The target is a transmembrane protein from Hyphomicrobiales: MWRGSANIGLMCIGLLYLTAEVQGQAMTPMRGEITSYADEFAVRVAPHNPYRHRIEVAIRVYDEKFRPIRARVSDSRIGLAGGATRRVLVIVPFEGTRNRRVRICAESIPYPKATTRIRAQICGRFMARRVQ

The starting binder is a nanobody: QVKLEESGGGSVQTGGSLRLTCAASGRFIELIDLGWFRQAPGKEREFVSGINAVTNKKGYADSVKGRFTISRDNAKNTVDLQMNSLKPEDTAIYYCAAVVVVIDDGKITSKQYWGQGTQVTVSS

Co-folded model of the target and the binder:
């Protein structure tokens, strides 16, 4: 079963798709709107390993154009046993803005010893607003 | 649902001090921020001070910097506002506010909750 690359509609061809998306959710939450009373905001994300084997997951933070953002991440690289999930704290400064839109991504190479290595990236999108 | 209970308001003379306390209780996934807003007669509600419960970063409105100090008890979900060097311009209803994580339609967001307010009156 291909994850992600079998973005076959729902189900069907059609059918089967039982879909990787249903089983293969790799991080939660995938969306959020955050209000903060301070010059930074925090989001807890929970990357999940949908495979039966161990993978290493990196947590990275980007802007809307996928440019890296300076952020503090409690565990930026984690090993996840098959089926495991782990909560990670991400802290992002506003750097003088009142609103900030970010992507928080879980990134891995699920089969690192394969002849062709596929990089997986699943990103949540978050909008934060500073009250002051 | 989150419940916010304020205490400590009252009347003082110019130059006096008051300490406000707010306790947050109820059912919620995670408390993100606690803070204080105020509303003077005829004015819109304005931010006074807040503290992030996860990072412990504090924020203050310019009009209160150096005179007001916010503090939090990490164990109790409470926040205090120490108000020193009070001026008649500080007269207002002071509202505790909180930001908590909620789930809405499968999405994690934050939501702001309000206390009922406590009157602070600073006389000449």

The site runs along target residues T28 to R44, through strands and loops, with help from L89, I91 and the chain's tail. The binder's CDR3 lies against the target's P29 to Y37, CDR2 covers its E40 and A42, and framework residues F37 and F47 join CDR1 and CDR3 around the target's Y37. Numbering is sequential along each chain, with no antibody scheme, and every mutation is in the binder. All structures and binding effects here are computed, not measured.

Round 1 tries A97L, K107T, T109Y and S110Y. On the target, A97 packs against Y37, K107 rests on R31, T109 grazes E33, and S110 hydrogen-bonds to the backbone of E33 and T35. With these mutations, predicted affinity drops sharply. No reliable pose emerges. Tyrosine may be too bulky where serine lies close to the target's backbone, but any of the four could be responsible.

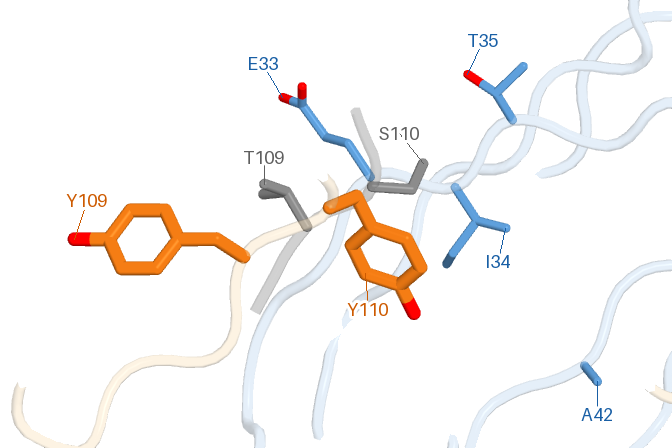
S110Y and T109Y overlaid on the earlier pose near target E33, I34 and T35, with old side chains gray, new ones orange and target residues blue. Only one of the repeated predictions is pictured each time, with dashes for its possible hydrogen bonds; the text goes by what most predictions agree on, which may be fewer bonds.

Round 2 makes D33Q, L34F, G50E and S110D. D33 packs on the target's S36 and Y37 and hydrogen-bonds to the Y37 backbone, L34 and G50 brush that tyrosine, and S110 holds the neighboring strand. The expected effect on affinity is strongly detrimental. The complex cannot be modelled with confidence, perhaps because larger side chains crowd the target's Y37.

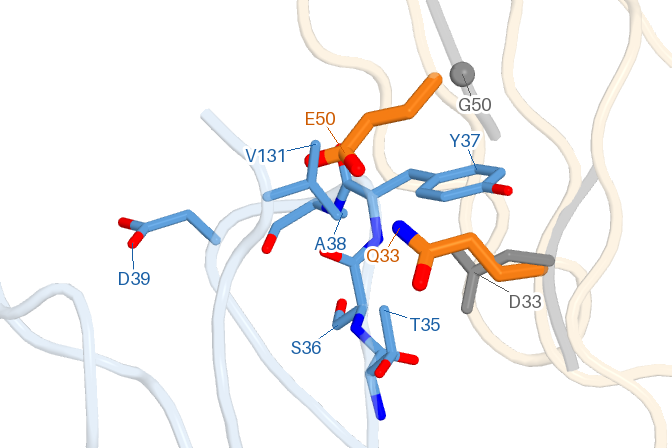
D33Q and G50E overlaid on the earlier pose, with target S36, Y37 and A38.

Round 3 combines L34K, G35R, T55F and S110R. L34 and G35 skim the target's Y37, T55 hydrogen-bonds to its E40 and packs on E40 and I91, and S110 makes its backbone bonds. I'd call this set a heavy loser for predicted binding. There is no dependable pose to inspect. Positions 34 and 35 lie near the nanobody's core, where long, charged side chains may be hard to accommodate.

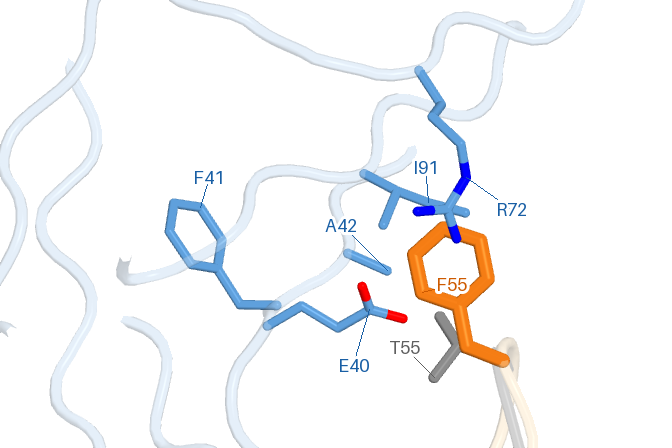
T55F overlaid on the earlier pose, with target E40, A42 and I91.

Round 4 tests L34M, V54L and I108L. On the target, L34 only grazes Y37, V54 packs on A42 and L89, and I108 sits on P29. Affinity will probably stay put, so the starting sequence remains the working design. Each new side chain keeps the same partners, as suits swaps among hydrophobic residues. Elsewhere, binder E30 stops packing on the target's R44, and T55 loses its hydrogen bond to the target's E40.

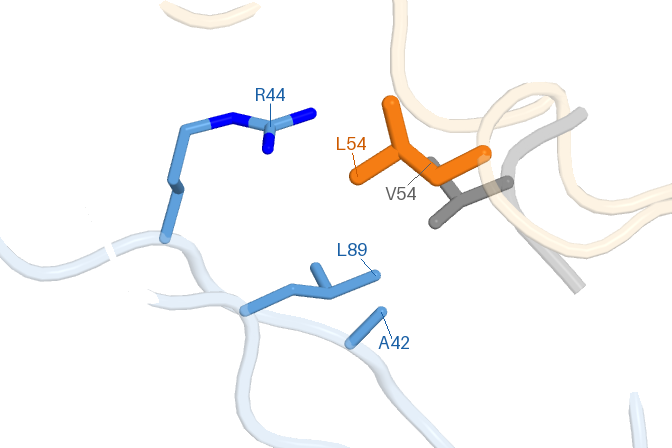
V54L beside target A42, R44 and L89.

Round 5 brings D33N, L34M and T109S. D33 bonds to the backbone of the target's Y37, while L34 and T109 make only slight contact with its Y37 and E33. The predicted effect is a large loss of affinity. No trustworthy pose results, and the old contacts do not explain why such mild changes cost so much.

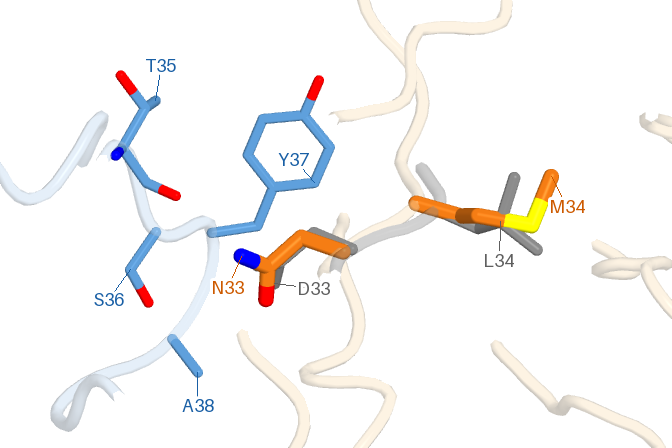
D33N and L34M overlaid on the earlier pose, with target T35, S36 and Y37.

Round 6 keeps D33N and L34M, now with K107R and Q112L. D33 and L34 border the target's Y37, Q112 packs on and hydrogen-bonds to it, and K107 leans on the target's R31. On the prediction, I'd call this a major setback for binding. The pose is again uncertain. Leucine cannot make the glutamine's hydrogen bond, though the pair shared with round 5 could also matter.

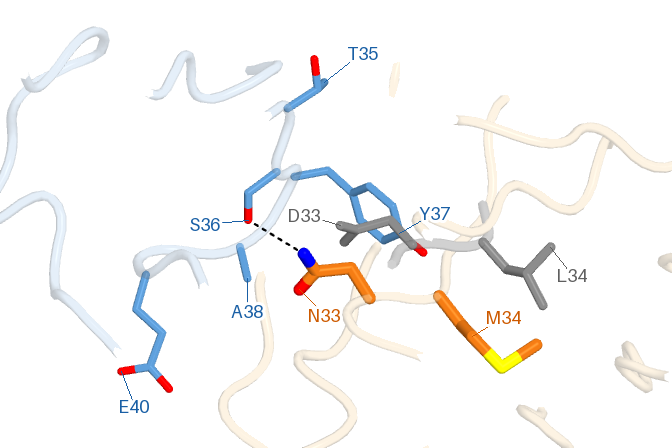
D33N and L34M next to target S36, Y37 and A38.

Round 7 introduces D33E, G50T and I51V. D33 contacts the target's S36 and Y37, and the other two barely reach Y37. In this case, affinity will probably fall steeply. No convincing complex forms in the model. As in round 2, position 33 gets longer and position 50 gains a side chain, so lack of room is plausible at either.

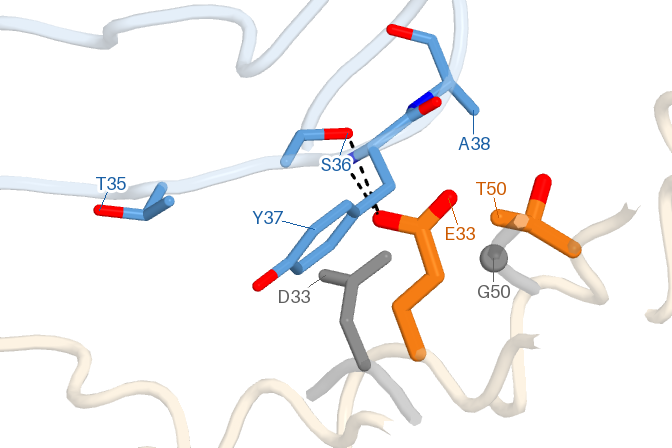
D33E and G50T near target T35, S36 and Y37.

Round 8 applies D33E, A98N, S110F and Q112G. D33 and Q112 both hydrogen-bond to the target's Y37, A98 brushes it, and S110 bonds to the target's E33 and T35 backbone. The computed effect on affinity is severely detrimental. The binder finds no settled pose, possibly because several polar anchors are disturbed at once.

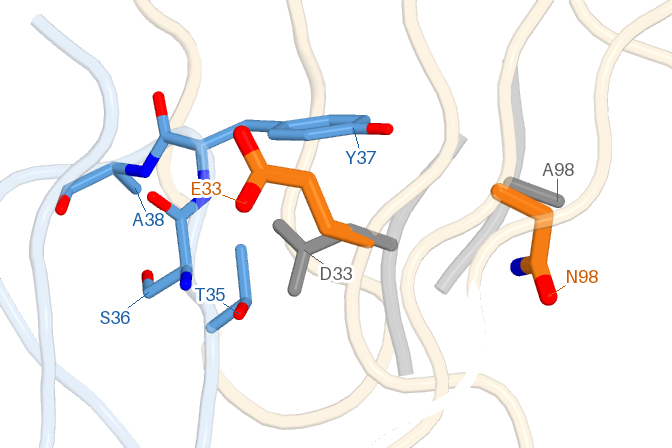
D33E and A98N overlaid on the earlier pose, with target S36, Y37 and A38.

Round 9 takes V54L and I108L alone, changing the residues that pack on the target's A42 and L89 and on its P29. I'd call the pair a predicted winner for binding, and it becomes the working design. L54 keeps the same partners. L108 adds packing on the target's I34 and backbone-to-backbone bonds with its R31 and E33, though S110 gives up one bond to E33. Leucine may let CDR3 pair more closely with the target strand. Round 4 differs only by L34M, so methionine seems to cancel the gain in that setting.

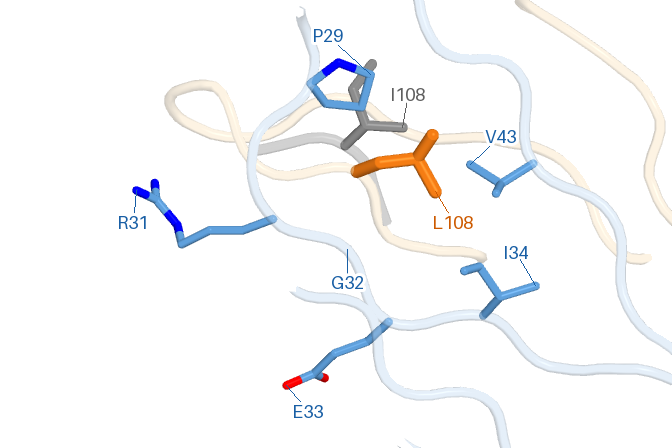
I108L alongside target P29, R31, E33 and I34.

Round 10 makes F28G, D33N, A53L and K107Y. F28 and A53 have no steady target contact. D33 sits on the target's S36 and Y37, and K107 now packs on its R31 and E33, forming a salt bridge with the latter. With these mutations, affinity will probably increase, and all four enter the working design.

G28 and L53 stay clear of the target. N33 adds a hydrogen bond to the target's T35 backbone, plausibly because an amide can donate where aspartate only accepts. Y107 packs on the target's R31 and G32 and hydrogen-bonds to its E33. Binder N52 gains bonds to target S36 and the E40 backbone, while E30 and K57 lose some packing. No single mutation can take the credit, and rounds 5 and 6 show that D33N is no guarantee.

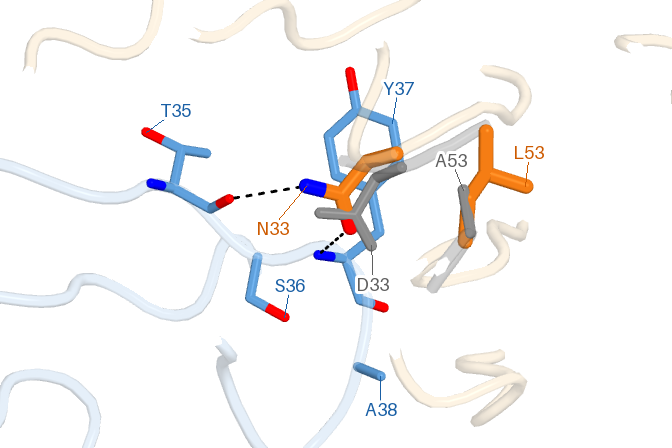
D33N and A53L, with target T35, S36, Y37 and A38.

Round 11 tries E30L, G50F and I103F. E30 forms salt bridges with the target's R44 and R87, G50 skims its Y37, and I103 packs on its P29. The expected effect on affinity is very harmful. No pose is well supported. Leucine cannot balance the arginines' charge, and phenylalanine may not fit in the glycine's place.

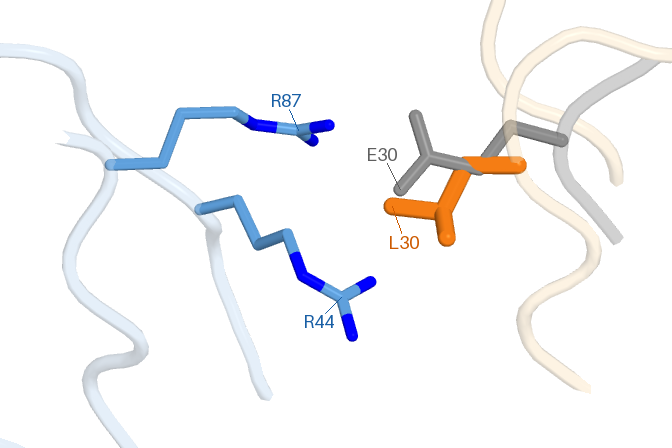
E30L overlaid on the earlier pose, facing target R44 and R87.

Round 12 tests E30D, Y107E and S110K. On the target, E30 pairs with R44 and R87, Y107 covers R31 and G32 and bonds to E33, and S110 grips E33 to T35. I'd call this a big loser for modelled binding. The binder's placement becomes unreliable. Aspartate may be too short to reach the arginines, glutamate could repel the target's E33, and lysine may crowd the strand.

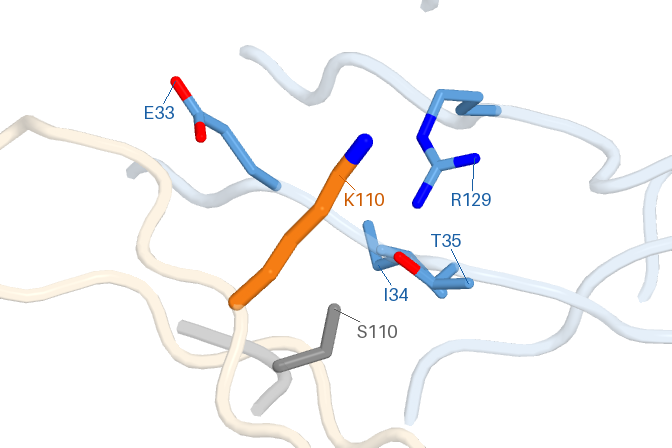
S110K overlaid on the earlier pose, with target E33, I34, T35 and R129.

Round 13 combines N33Y, T55G, A97G and L108Y. N33 bonds to the target's T35 and Y37 backbone, T55 contacts its E40 and I91, A97 touches its Y37, and L108 lies along its P29 to I34 stretch. Here affinity will probably decrease greatly. The model offers no credible pose. The glycines remove packing surface, while the tyrosines may push the paired backbones apart.

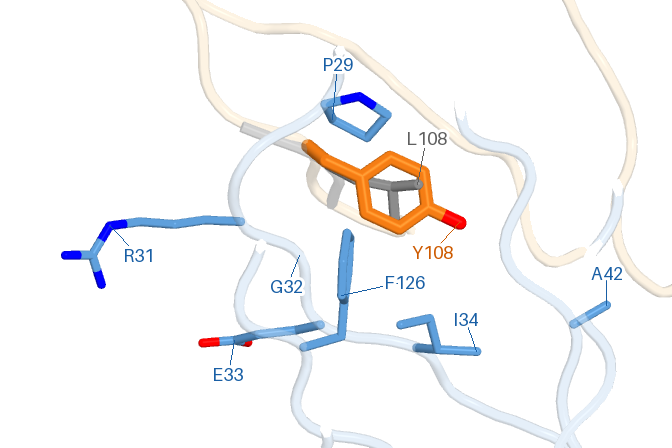
L108Y among target P29, R31, E33 and I34.

Round 14 brings I32T, L34M and Q112E. I32 grazes the target's I34 and T35, L34 grazes its Y37, and Q112 packs on and hydrogen-bonds to that tyrosine. The predicted effect on affinity is beneficial, and the working design takes all three.

E112 leaves the tyrosine for a salt bridge with the target's R129, while T32 and M34 hardly touch the target. T55 loses its hydrogen bond, and A97 and L108 shed some packing. The new charge pair is the likeliest source of the gain, though it is not tested alone. N33 and M34 now coexist, so that pair is not harmful in every setting.

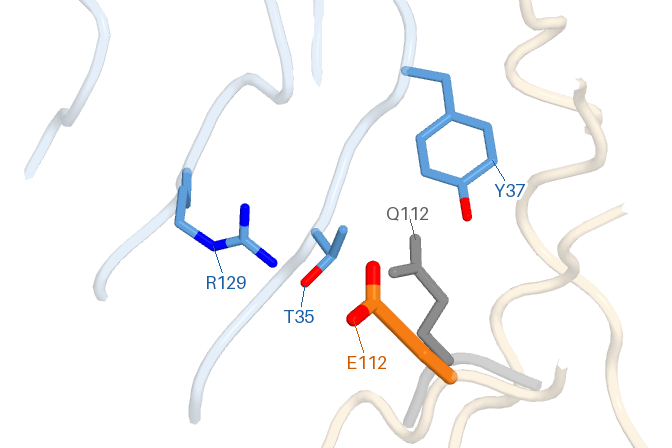
Q112E with target T35, Y37 and R129.

Round 15 applies K58F, I103Y and G106M. K58 brushes the target's A38, I103 packs on its P29, and G106 pairs backbone to backbone with its M30 and R31. I'd call the set neutral for predicted binding, and it is not kept. F58 and Y103 keep the old partners, and M106 holds the backbone bonds while adding packing on the target's T28 and M30. That extra contact may be too peripheral to matter.

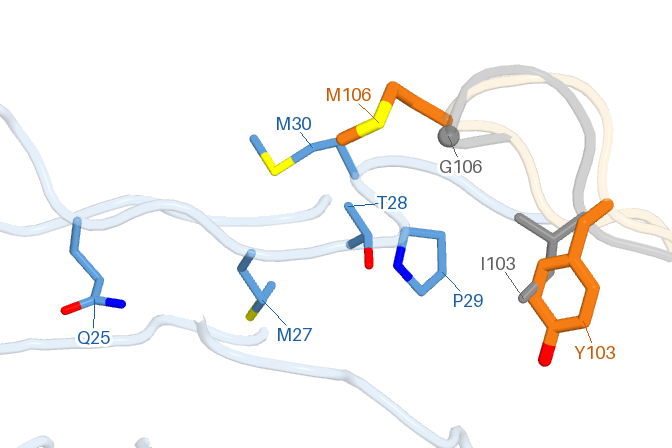
G106M and I103Y near target T28, P29 and M30.

Round 16 makes I51H and S110N. I51 barely reaches the target's Y37, while S110 packs on its I34 and T35 and bonds to the E33 and T35 backbone. Affinity will probably hold steady, so the working design is unchanged. H51 remains marginal, and N110 keeps only a bond to the target's E33 backbone. New packing by T55 on the target's F41 and A42 may compensate.

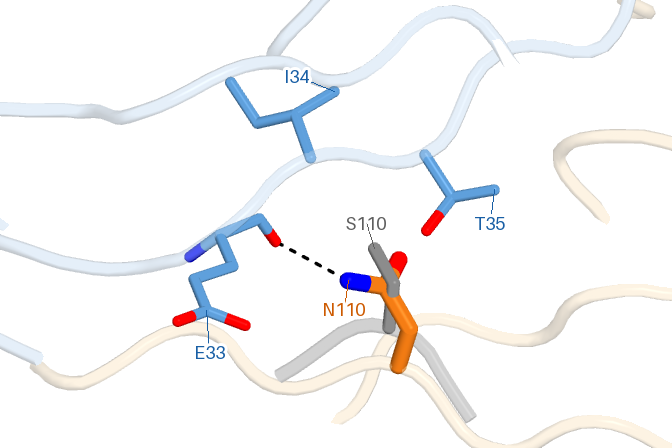
S110N beside target E33, I34 and T35.

The best design overall comes from round 14 and carries F28G, I32T, D33N, L34M, A53L, V54L, K107Y, I108L and Q112E. It has a confidently modelled interface and is predicted to bind far better than the start.

Its sequence is: QVKLEESGGGSVQTGGSLRLTCAASGRGIELTNMGWFRQAPGKEREFVSGINLLTNKKGYADSVKGRFTISRDNAKNTVDLQMNSLKPEDTAIYYCAAVVVVIDDGYLTSKEYWGQGTQVTVSS

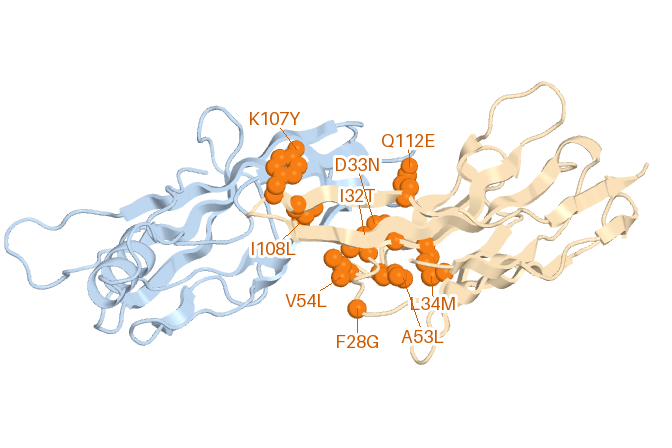
The final complex, with the target pale blue, the binder pale orange and side chains that differ from the start as orange spheres.

The predictions favor a binder whose CDR3 pairs with the target's M30 to T35 backbone through positions 106, 108 and 110. That goes with leucine at 108, tyrosine at 107 over the target's R31, and a compact, uncharged polar residue at 110, either serine or asparagine. Binder F37, F47 and V99 give the target's Y37 a hydrophobic surround, while asparagines at 33 and 52 bond to the nearby target chain. Leucine at 54 suits the target's A42 and L89, and glutamates at 30 and 112 meet its arginines R44, R87 and R129.

The predictions disfavor sets that put an aromatic or charged residue at 110, a longer side chain at 33, a replacement for G50, or a change at E30. Those mutations always come with others, so the blame is inferred, but room near the target's backbone and Y37 appears to be limited.